Refining a minibinder against a prevent-host-death protein

The starting design was a helical minibinder of 82 residues, modelled against a prevent-host-death protein from Bacteroidota. All structures and changes in binding described here came from computer prediction, with nothing measured at the bench.

Target sequence: MNLESLKIDLAKQLFSINEKSVLEQIKSILERKVIVAYSTDGKPLTVRAYNKALEKAEQDVVKGKLTDSVSLRKEVESWKSH

Starting design: SEALERLLAILKNAPQPKPPPESPLGKEAAEKLVALIERYLKAAGISEEKIEKAKEAVREVIETVPDPKERRIKVLEIILDL

Backbone model:
């Protein structure tokens, strides 16, 4: 069975599922596997991994040194020339 | 302000939502970033009008810019240009 045929088959079966616990398990699988973002080094992230990475970025700033906006603007402009 | 500098530092290192957010999970990731931005802009005392413009600009960047490096640059520029 090719990928597109499998997707269609799964979509049809999803609409026949009437048990909440089964639907919740399917939702959990999608949340663990569906890629919604990429890290700065290019790693694919699920929604759960994305949320954790965003929280970590916020926490790391509290612990780290702030970058003033003038310096960051210069850094951003330098990125464009590459 | 310190709130803006914290936001810029977070955005420099934060994971990037992938465009377009074709699923509810992809839209969830995008809106998490937008909500974080809004929180810090409010803390920085940015006007509600500018905040809403920035939120819409960030949403558009997430939906339309496929290159993750360019997307990060554009999000940072939206905040820097406030």
């Amino acid at each position: 069975m090719n990928l597109e045929s499998l997707k269609i088959d799964l979509a049809k079966q999803l609409f026949s599922i009437n048990e909440k616990s089964v639907l919740e398990q399917i939702k959990s699988i999608l949340e663990r596997k569906v890629i919604v973002a990429y890290s700065t080094d290019g790693k694919p992230l699920t929604v759960r991994a994305y949320n954790k990475a965003l929280e970590k970025a916020e926490q790391d700033v509290v612990k780290g040194k702030l970058t003033d906006s003038v310096s960051l603007r210069k850094e951003v402009e330098s990125w464009k020339s590459h | 302000s310190e709130a803006l500098e914290r936001l810029l530092a977070i955005l420099k290192n934060a994971p990037q939502p992938k465009p377009p957010p074709e699923s509810p999970l992809g839209k969830e990731a995008a809106e998490k970033l937008v909500a974080l931005i809004e929180r810090y802009l409010k803390a920085a005392g940015i006007s509600e009008e500018k905040i809403e413009k920035a939120k819409e600009a960030v949403r558009e960047v997430i939906e339309t810019v496929p290159d993750p490096k360019e997307r990060r640059i554009k999000v940072l520029e939206i905040i820097l240009d406030l």

The binder's first helix lay against target Val61, Leu66 and Leu72. The following loop set Pro15 against target Tyr50 and paired its backbone with the strand carrying target Val36 and Tyr38. The second helix ran from target Leu30 to Glu58, and the fourth met target Arg73, Val76 and Trp79. Throughout, target residues are labelled as such, and all others belong to the binder. Each round was compared with the parent sequence, the best design up to that point.

Round 1 combined Glu5 to Asp, Leu76 to Phe and Leu80 to Ile. Swapped into the parent sequence, these replacements did not alter predicted binding. Asp5 traded packing on target Leu66 and Asp68 for a hydrogen bond to target Ser69. Phe76 covered target Val76 and Trp79 as leucine had, while Ile80 touched target Arg73 but lost the hydrogen bond to it. Gains and losses may have cancelled, and the parent stayed.

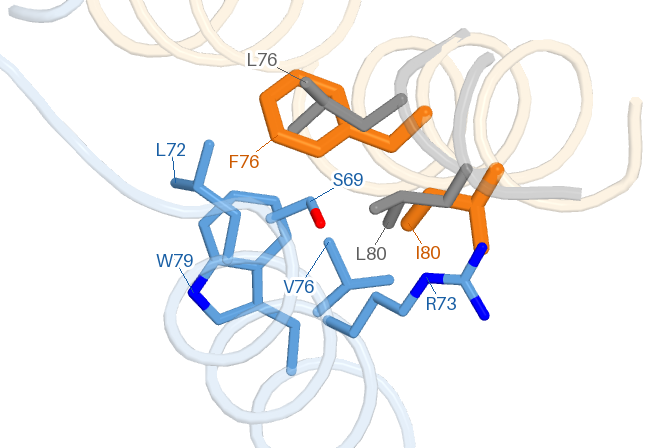
Leu80 to Ile and Leu76 to Phe near target Arg73, Val76 and Trp79, with old side chains gray, new ones orange and target residues blue. Only one of the repeated predictions is pictured each time, with dashes for its possible hydrogen bonds; the text counts only contacts that most of the models share.

In the round 2 variant, with Lys18 to Val, Leu36 to Asn and Arg72 to Asp, the modelled association was far weaker than in the parent. Lys18 had lain along the target strand, Leu36 against target Leu54, and Arg72 at the fringe of the interface. The variant could not be placed reliably on the target, so its contacts offered no explanation, and it was dropped.

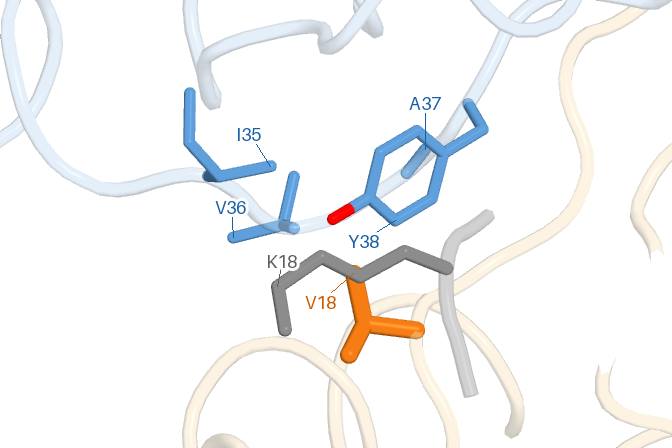
Lys18 to Val beside target Ile35, Val36 and Tyr38.

Once Gln16 to Glu was in the sequence, in round 3, predicted affinity was unchanged. Both residues hydrogen-bonded to target Tyr38 backbone to backbone, which probably explains why the added charge mattered little. Gln16 remained.

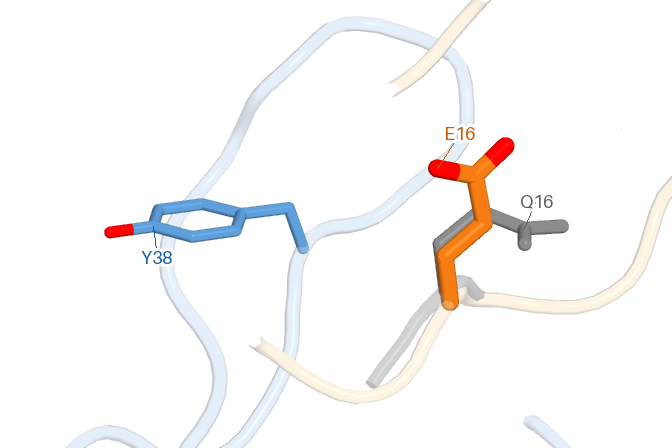
Gln16 to Glu beside target Tyr38.

Round 4 tested Ala9 to Tyr, and its predicted effect on binding was to improve it. In the first helix, alanine had reached only target Val61. Tyrosine packed against target Asp60, Val61, Lys65 and Leu66 and hydrogen-bonded to Asp60. A broad ring tipped with a hydroxyl appeared to suit this partly oily, partly charged surface. Nearby, Glu5 gained a backbone hydrogen bond with target Thr67, which Leu8 now also touched. This variant became the parent.

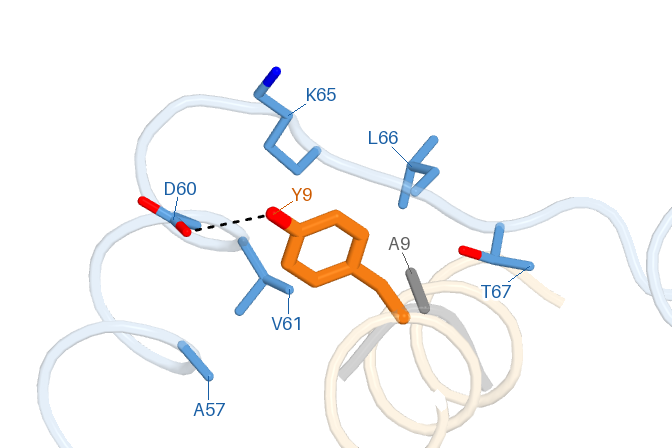
Ala9 to Tyr among target Asp60, Val61, Lys65 and Leu66.

In round 5, binding under Glu5 to Lys, Gln16 to Leu and Gly26 to Glu was predicted to improve. Lys5 kept the bond to target Thr67 while removing a negative charge from beside target Asp68, and Leu16 preserved the backbone pairing. In the second helix, Glu26 packed on target Val36, which glycine had only grazed. Charge relief or added packing could have helped, but this round could not separate them. All three replacements were carried forward.

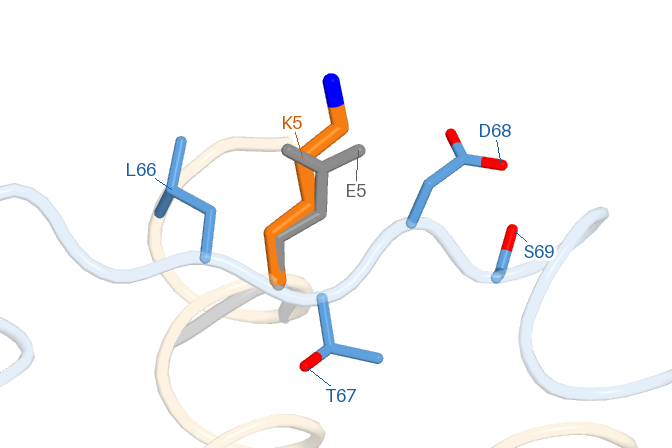
Glu5 to Lys near target Leu66, Thr67 and Asp68.

When round 6 introduced Lys5 to Glu, Leu25 to Pro and Val34 to Ile, computed binding was left essentially unchanged. Glu5 again sat near target Asp68, suggesting that this repulsion was tolerable. Pro25 left target Leu30 and Glu31, kept target Val34 and reached target Val47, while binder position 34 had no lasting contact either way. The parent was retained.

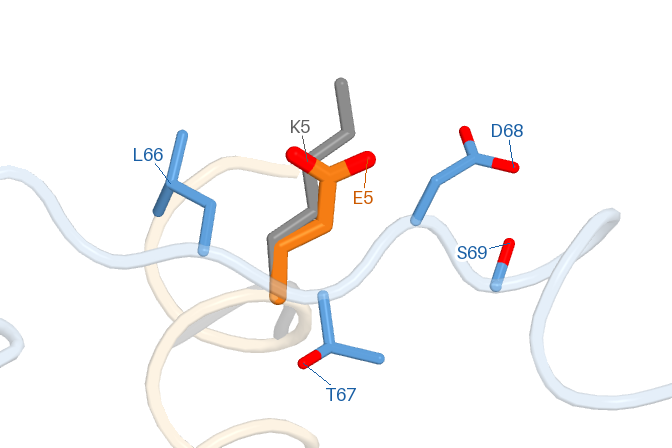
Lys5 to Glu near target Thr67 and Asp68.

Round 7 swapped Lys5 to Asp, Leu16 to Arg and Ala29 to Gly into the parent, which impaired predicted binding. Asp5 brought a like charge near target Asp68, much as Glu5 had, and Arg16 kept the backbone bond. Gly29 still hydrogen-bonded to target Tyr50 but lost alanine's packing on that ring and on target Val36. Since glycine also tends to loosen helices, it was a plausible but unproven cause. None of the three was kept.

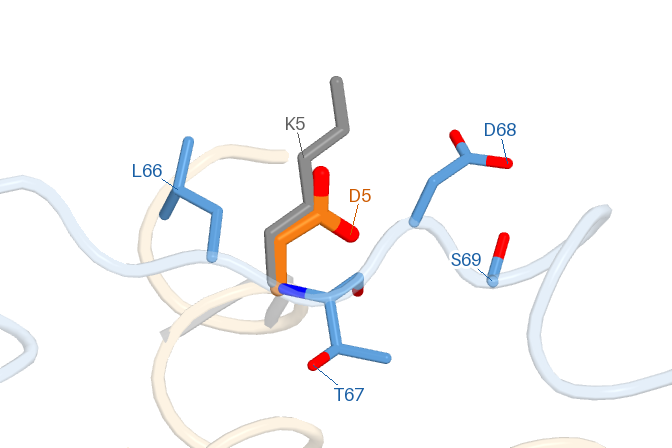
Lys5 to Asp near target Thr67 and Asp68.

In the round 8 variant, carrying Tyr9 to Gln, Glu26 to Met and Glu77 to Ile, the predicted hold on the target was far weaker. Gln9 touched only target Val61, and Lys5 and Leu8 lost target Thr67, undoing what tyrosine had brought. Met26 still packed on target Val36. Ile77 escaped the like charge of target Glu77 but gave up a salt bridge to target Lys80. The missing ring was the likeliest culprit, and the parent stood.

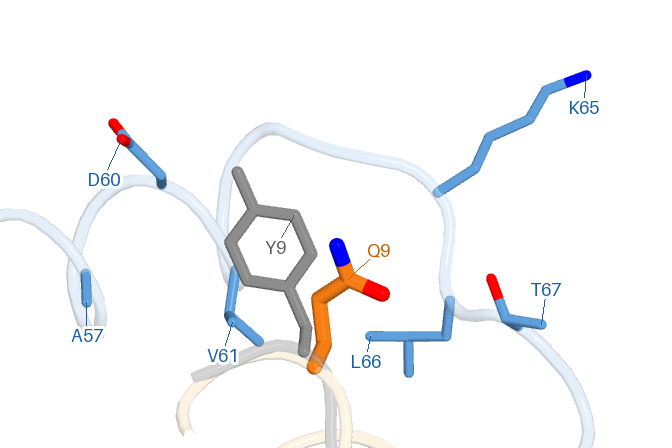
Tyr9 to Gln near target Asp60, Val61 and Leu66.

Once Leu25 to Asn and Glu26 to Ile were in place, in round 9, expected affinity was lower. Asn25 exchanged packing on target Leu30 and Glu31 for a hydrogen bond to the Leu30 backbone and contact with target Val47, while Ile26 still met target Val36. Leu16 and Ala29 lost their hydrogen bonds, but that had also happened in round 6 without a net cost, so the contacts left the decline unexplained. The pair was discarded.

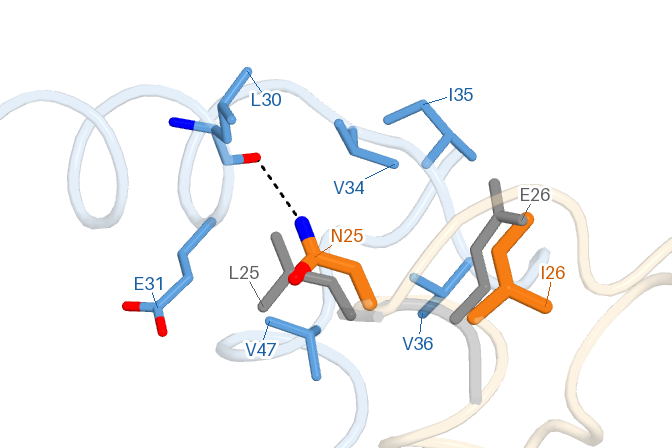
Leu25 to Asn and Glu26 to Ile near target Leu30, Val34, Val36 and Val47.

Round 10 paired Leu25 to Phe with Leu36 to His, and the computed effect was to reduce binding sharply. Phe25 kept leucine's partners and added target Lys27 and Val47. His36, however, hardly reached target Glu58, where leucine had packed, and Ile10 lost that residue too. Either the bulky ring or the more polar residue at 36 may have unseated the second helix. The parent was kept.

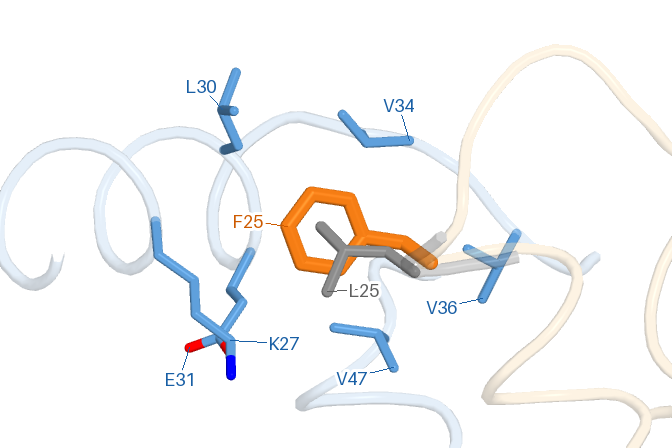
Leu25 to Phe near target Lys27, Leu30, Val34 and Val47.

In round 11, binding under Glu2 to Leu, Tyr40 to His and Lys69 to Val was predicted to be preserved. Leu2 made firmer contact with target Leu66. His40 retained the hydrogen bond to target Glu58 without tyrosine's packing, and Val69 lost the bond to the backbone of target Trp79. These contacts were perhaps minor, or offset one another, and the parent did not change.

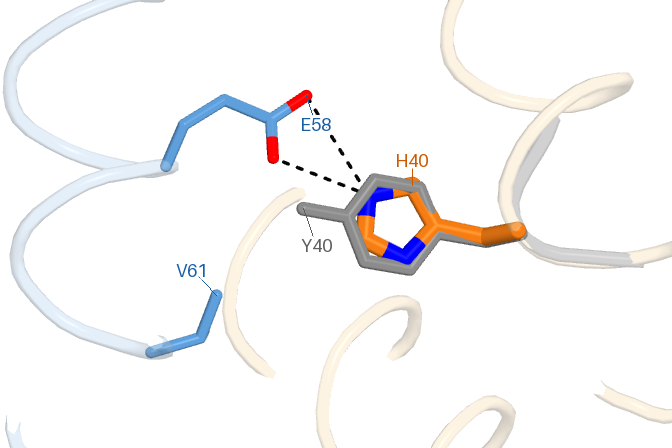
Tyr40 to His near target Glu58 and Val61.

When Glu26 to Ser was introduced alone in round 12, predicted binding was weakened. Serine only brushed target Ile35 and Val36, whereas glutamate had packed on Val36, and neighbouring Leu25 lost target Leu30. This suggested that glutamate's longer side chain supplied useful reach, and that it had contributed in round 5. Glu26 stayed.

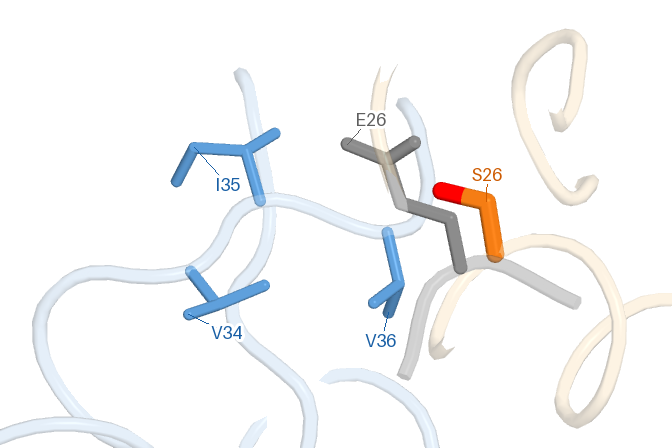
Glu26 to Ser beside target Ile35 and Val36.

Round 13 brought Lys5 to Glu, Tyr9 to Ala and Ile46 to Val into the parent, greatly impairing modelled binding. Ala9 gave up the hydrogen bond to target Asp60 and scarcely met target Val61 and Leu66, while positions 5 and 8 lost target Thr67. Position 46 lay off the interface, and Glu5 had been tolerated alongside tyrosine, so the evidence pointed mainly to position 9. The variant was set aside.

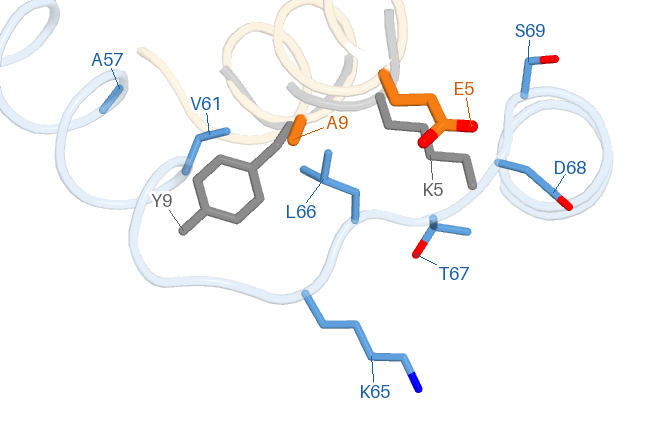
Tyr9 to Ala and Lys5 to Glu near target Val61, Leu66, Thr67 and Asp68.

In the Glu2 to Ile variant of round 14, the predicted association was about as strong as in the parent. Isoleucine packed on target Leu66, which glutamate had only skimmed. As with Leu2, a hydrophobic contact at this exposed helix tip seemed to add little, and it was not adopted.

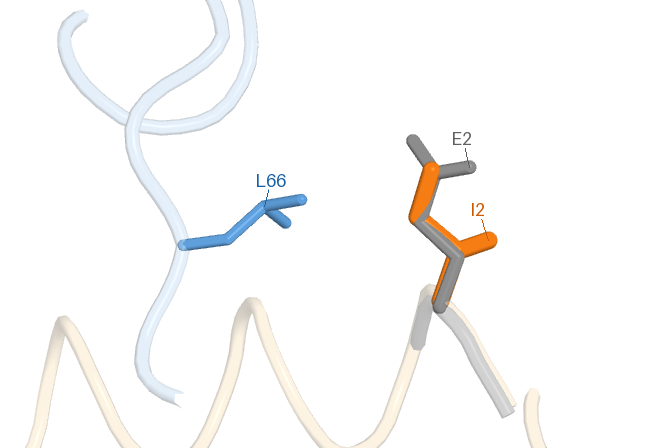
Glu2 to Ile beside target Leu66.

Once round 15 had changed Glu22 to Asp, computed affinity was much the same. Neither loop residue made a persistent contact with the target, and the charge was conserved. The parent continued unchanged.

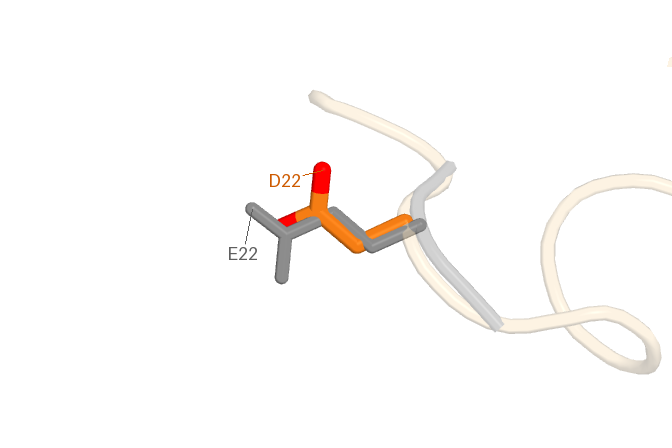
Glu22 to Asp, with no target residue close enough to be drawn.

Round 16 joined Ala14 to Gly with Leu25 to Glu, and the predicted effect was to improve binding. Position 14 remained marginal, but adjacent Pro15 gained target Leu54 and Arg72 settled against target Thr40. Glu25 left target Leu30, Glu31 and Val34 for target Val47. Proline, asparagine and phenylalanine had also reached Val47 in variants that did not gain, so that contact was an insufficient explanation. Glycine may have let the loop settle, although neither replacement was tested alone. Both entered the parent sequence.

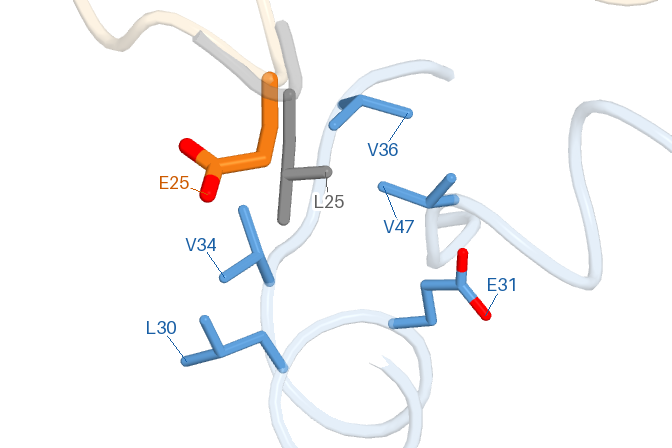
Leu25 to Glu near target Leu30, Val34 and Val47.

In round 17, binding under Arg6 to Met was predicted to be preserved. Methionine kept arginine's packing on target Val61 and added target Leu66. Extra contact with that leucine again brought no evident benefit, and Arg6 was retained.

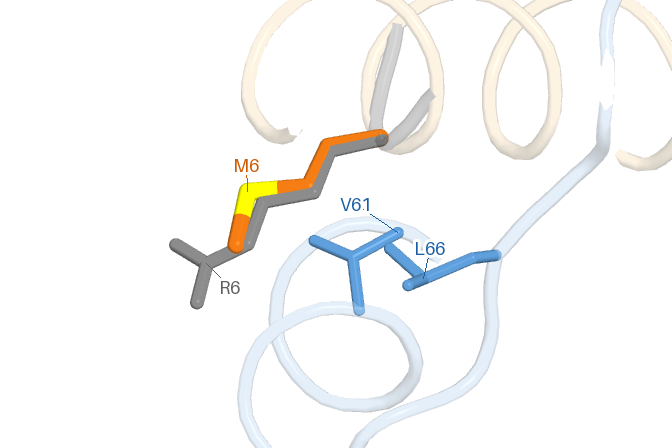
Arg6 to Met beside target Val61 and Leu66.

When round 18 introduced Lys5 to Arg and Pro15 to Leu, expected binding was greatly weakened. Arg5 kept lysine's contacts and added target Asp68. Leu15 gained a backbone hydrogen bond to target Tyr50 but no longer packed on it or on target Leu45. Proline's compact ring probably both fitted this hydrophobic patch and held the loop in shape, though its role was not isolated. The parent stood.

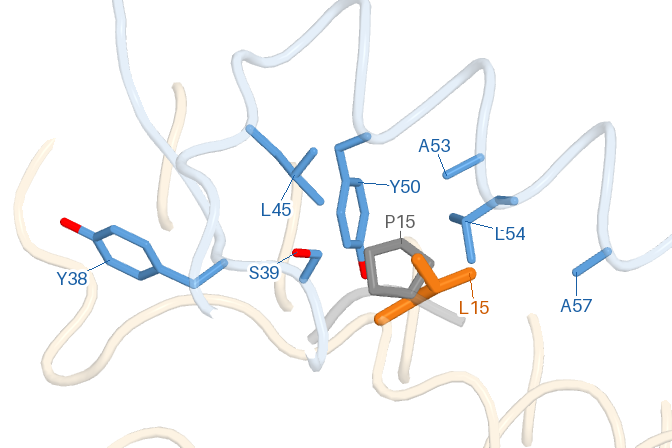
Pro15 to Leu among target Leu45, Tyr50, Ala53 and Leu54.

Round 19 swapped Tyr9 to Ala, Leu16 to Gln and Glu26 to Gly into the parent, which severely impaired predicted binding. Ala9 reached only target Val61, the contacts with target Thr67 vanished, and Gly26 all but left target Val36. Gln16 kept its backbone bond. The result agreed with the earlier evidence for positions 9 and 26, and these reversions were rejected.

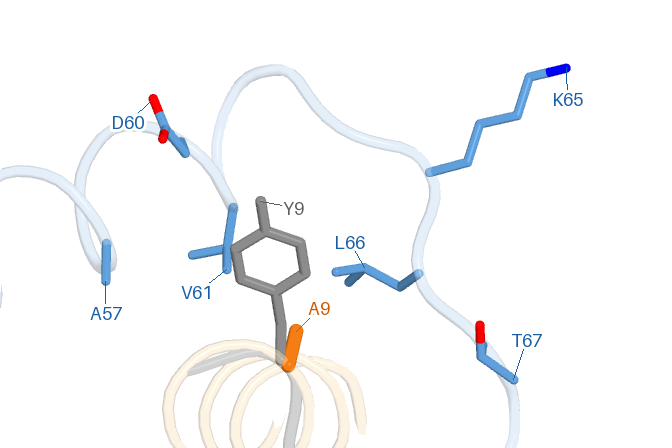
Tyr9 to Ala near target Asp60, Val61 and Leu66.

The best design overall was therefore the round 16 variant, carrying Lys5, Tyr9, Gly14, Leu16, Glu25 and Glu26. It was predicted to bind far better than the starting design, and its interface was modelled with confidence.

Final design: SEALKRLLYILKNGPLPKPPPESPEEKEAAEKLVALIERYLKAAGISEEKIEKAKEAVREVIETVPDPKERRIKVLEIILDL

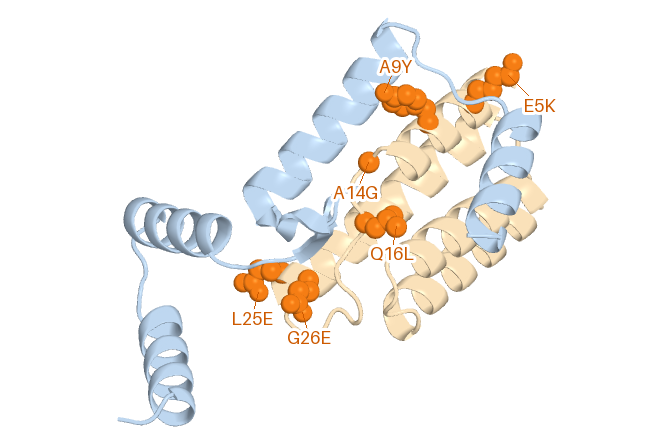
The whole final complex, with the target pale blue, the binder pale orange and side chains that differ from the start as orange spheres.

For this target, the predictions most clearly favored tyrosine at binder position 9, covering target Val61 and Leu66, bonding to target Asp60 and accompanied by backbone pairing at target Thr67. They also favored glutamate over serine at 26, apparently for its reach to target Val36. On evidence from combined replacements, they favored proline at 15 and alanine at 29 against target Tyr50, leucine at 36, and Gly14 together with Glu25. The best design also retained backbone pairing with the target strand through positions 16 and 18, polar partners for target Glu58 at 39 and 40, and hydrophobic side chains at 73, 76 and 80 along the target's last helix.

Position 16 appeared tolerant, as did position 5 to a degree, while added hydrophobicity at 2 or 6 brought no predicted gain. The changes to avoid were shrinking the side chain at 9 or 26 and, more tentatively, replacing Pro15, removing the methyl group at 29, putting a bulky ring at 25 or making position 36 polar.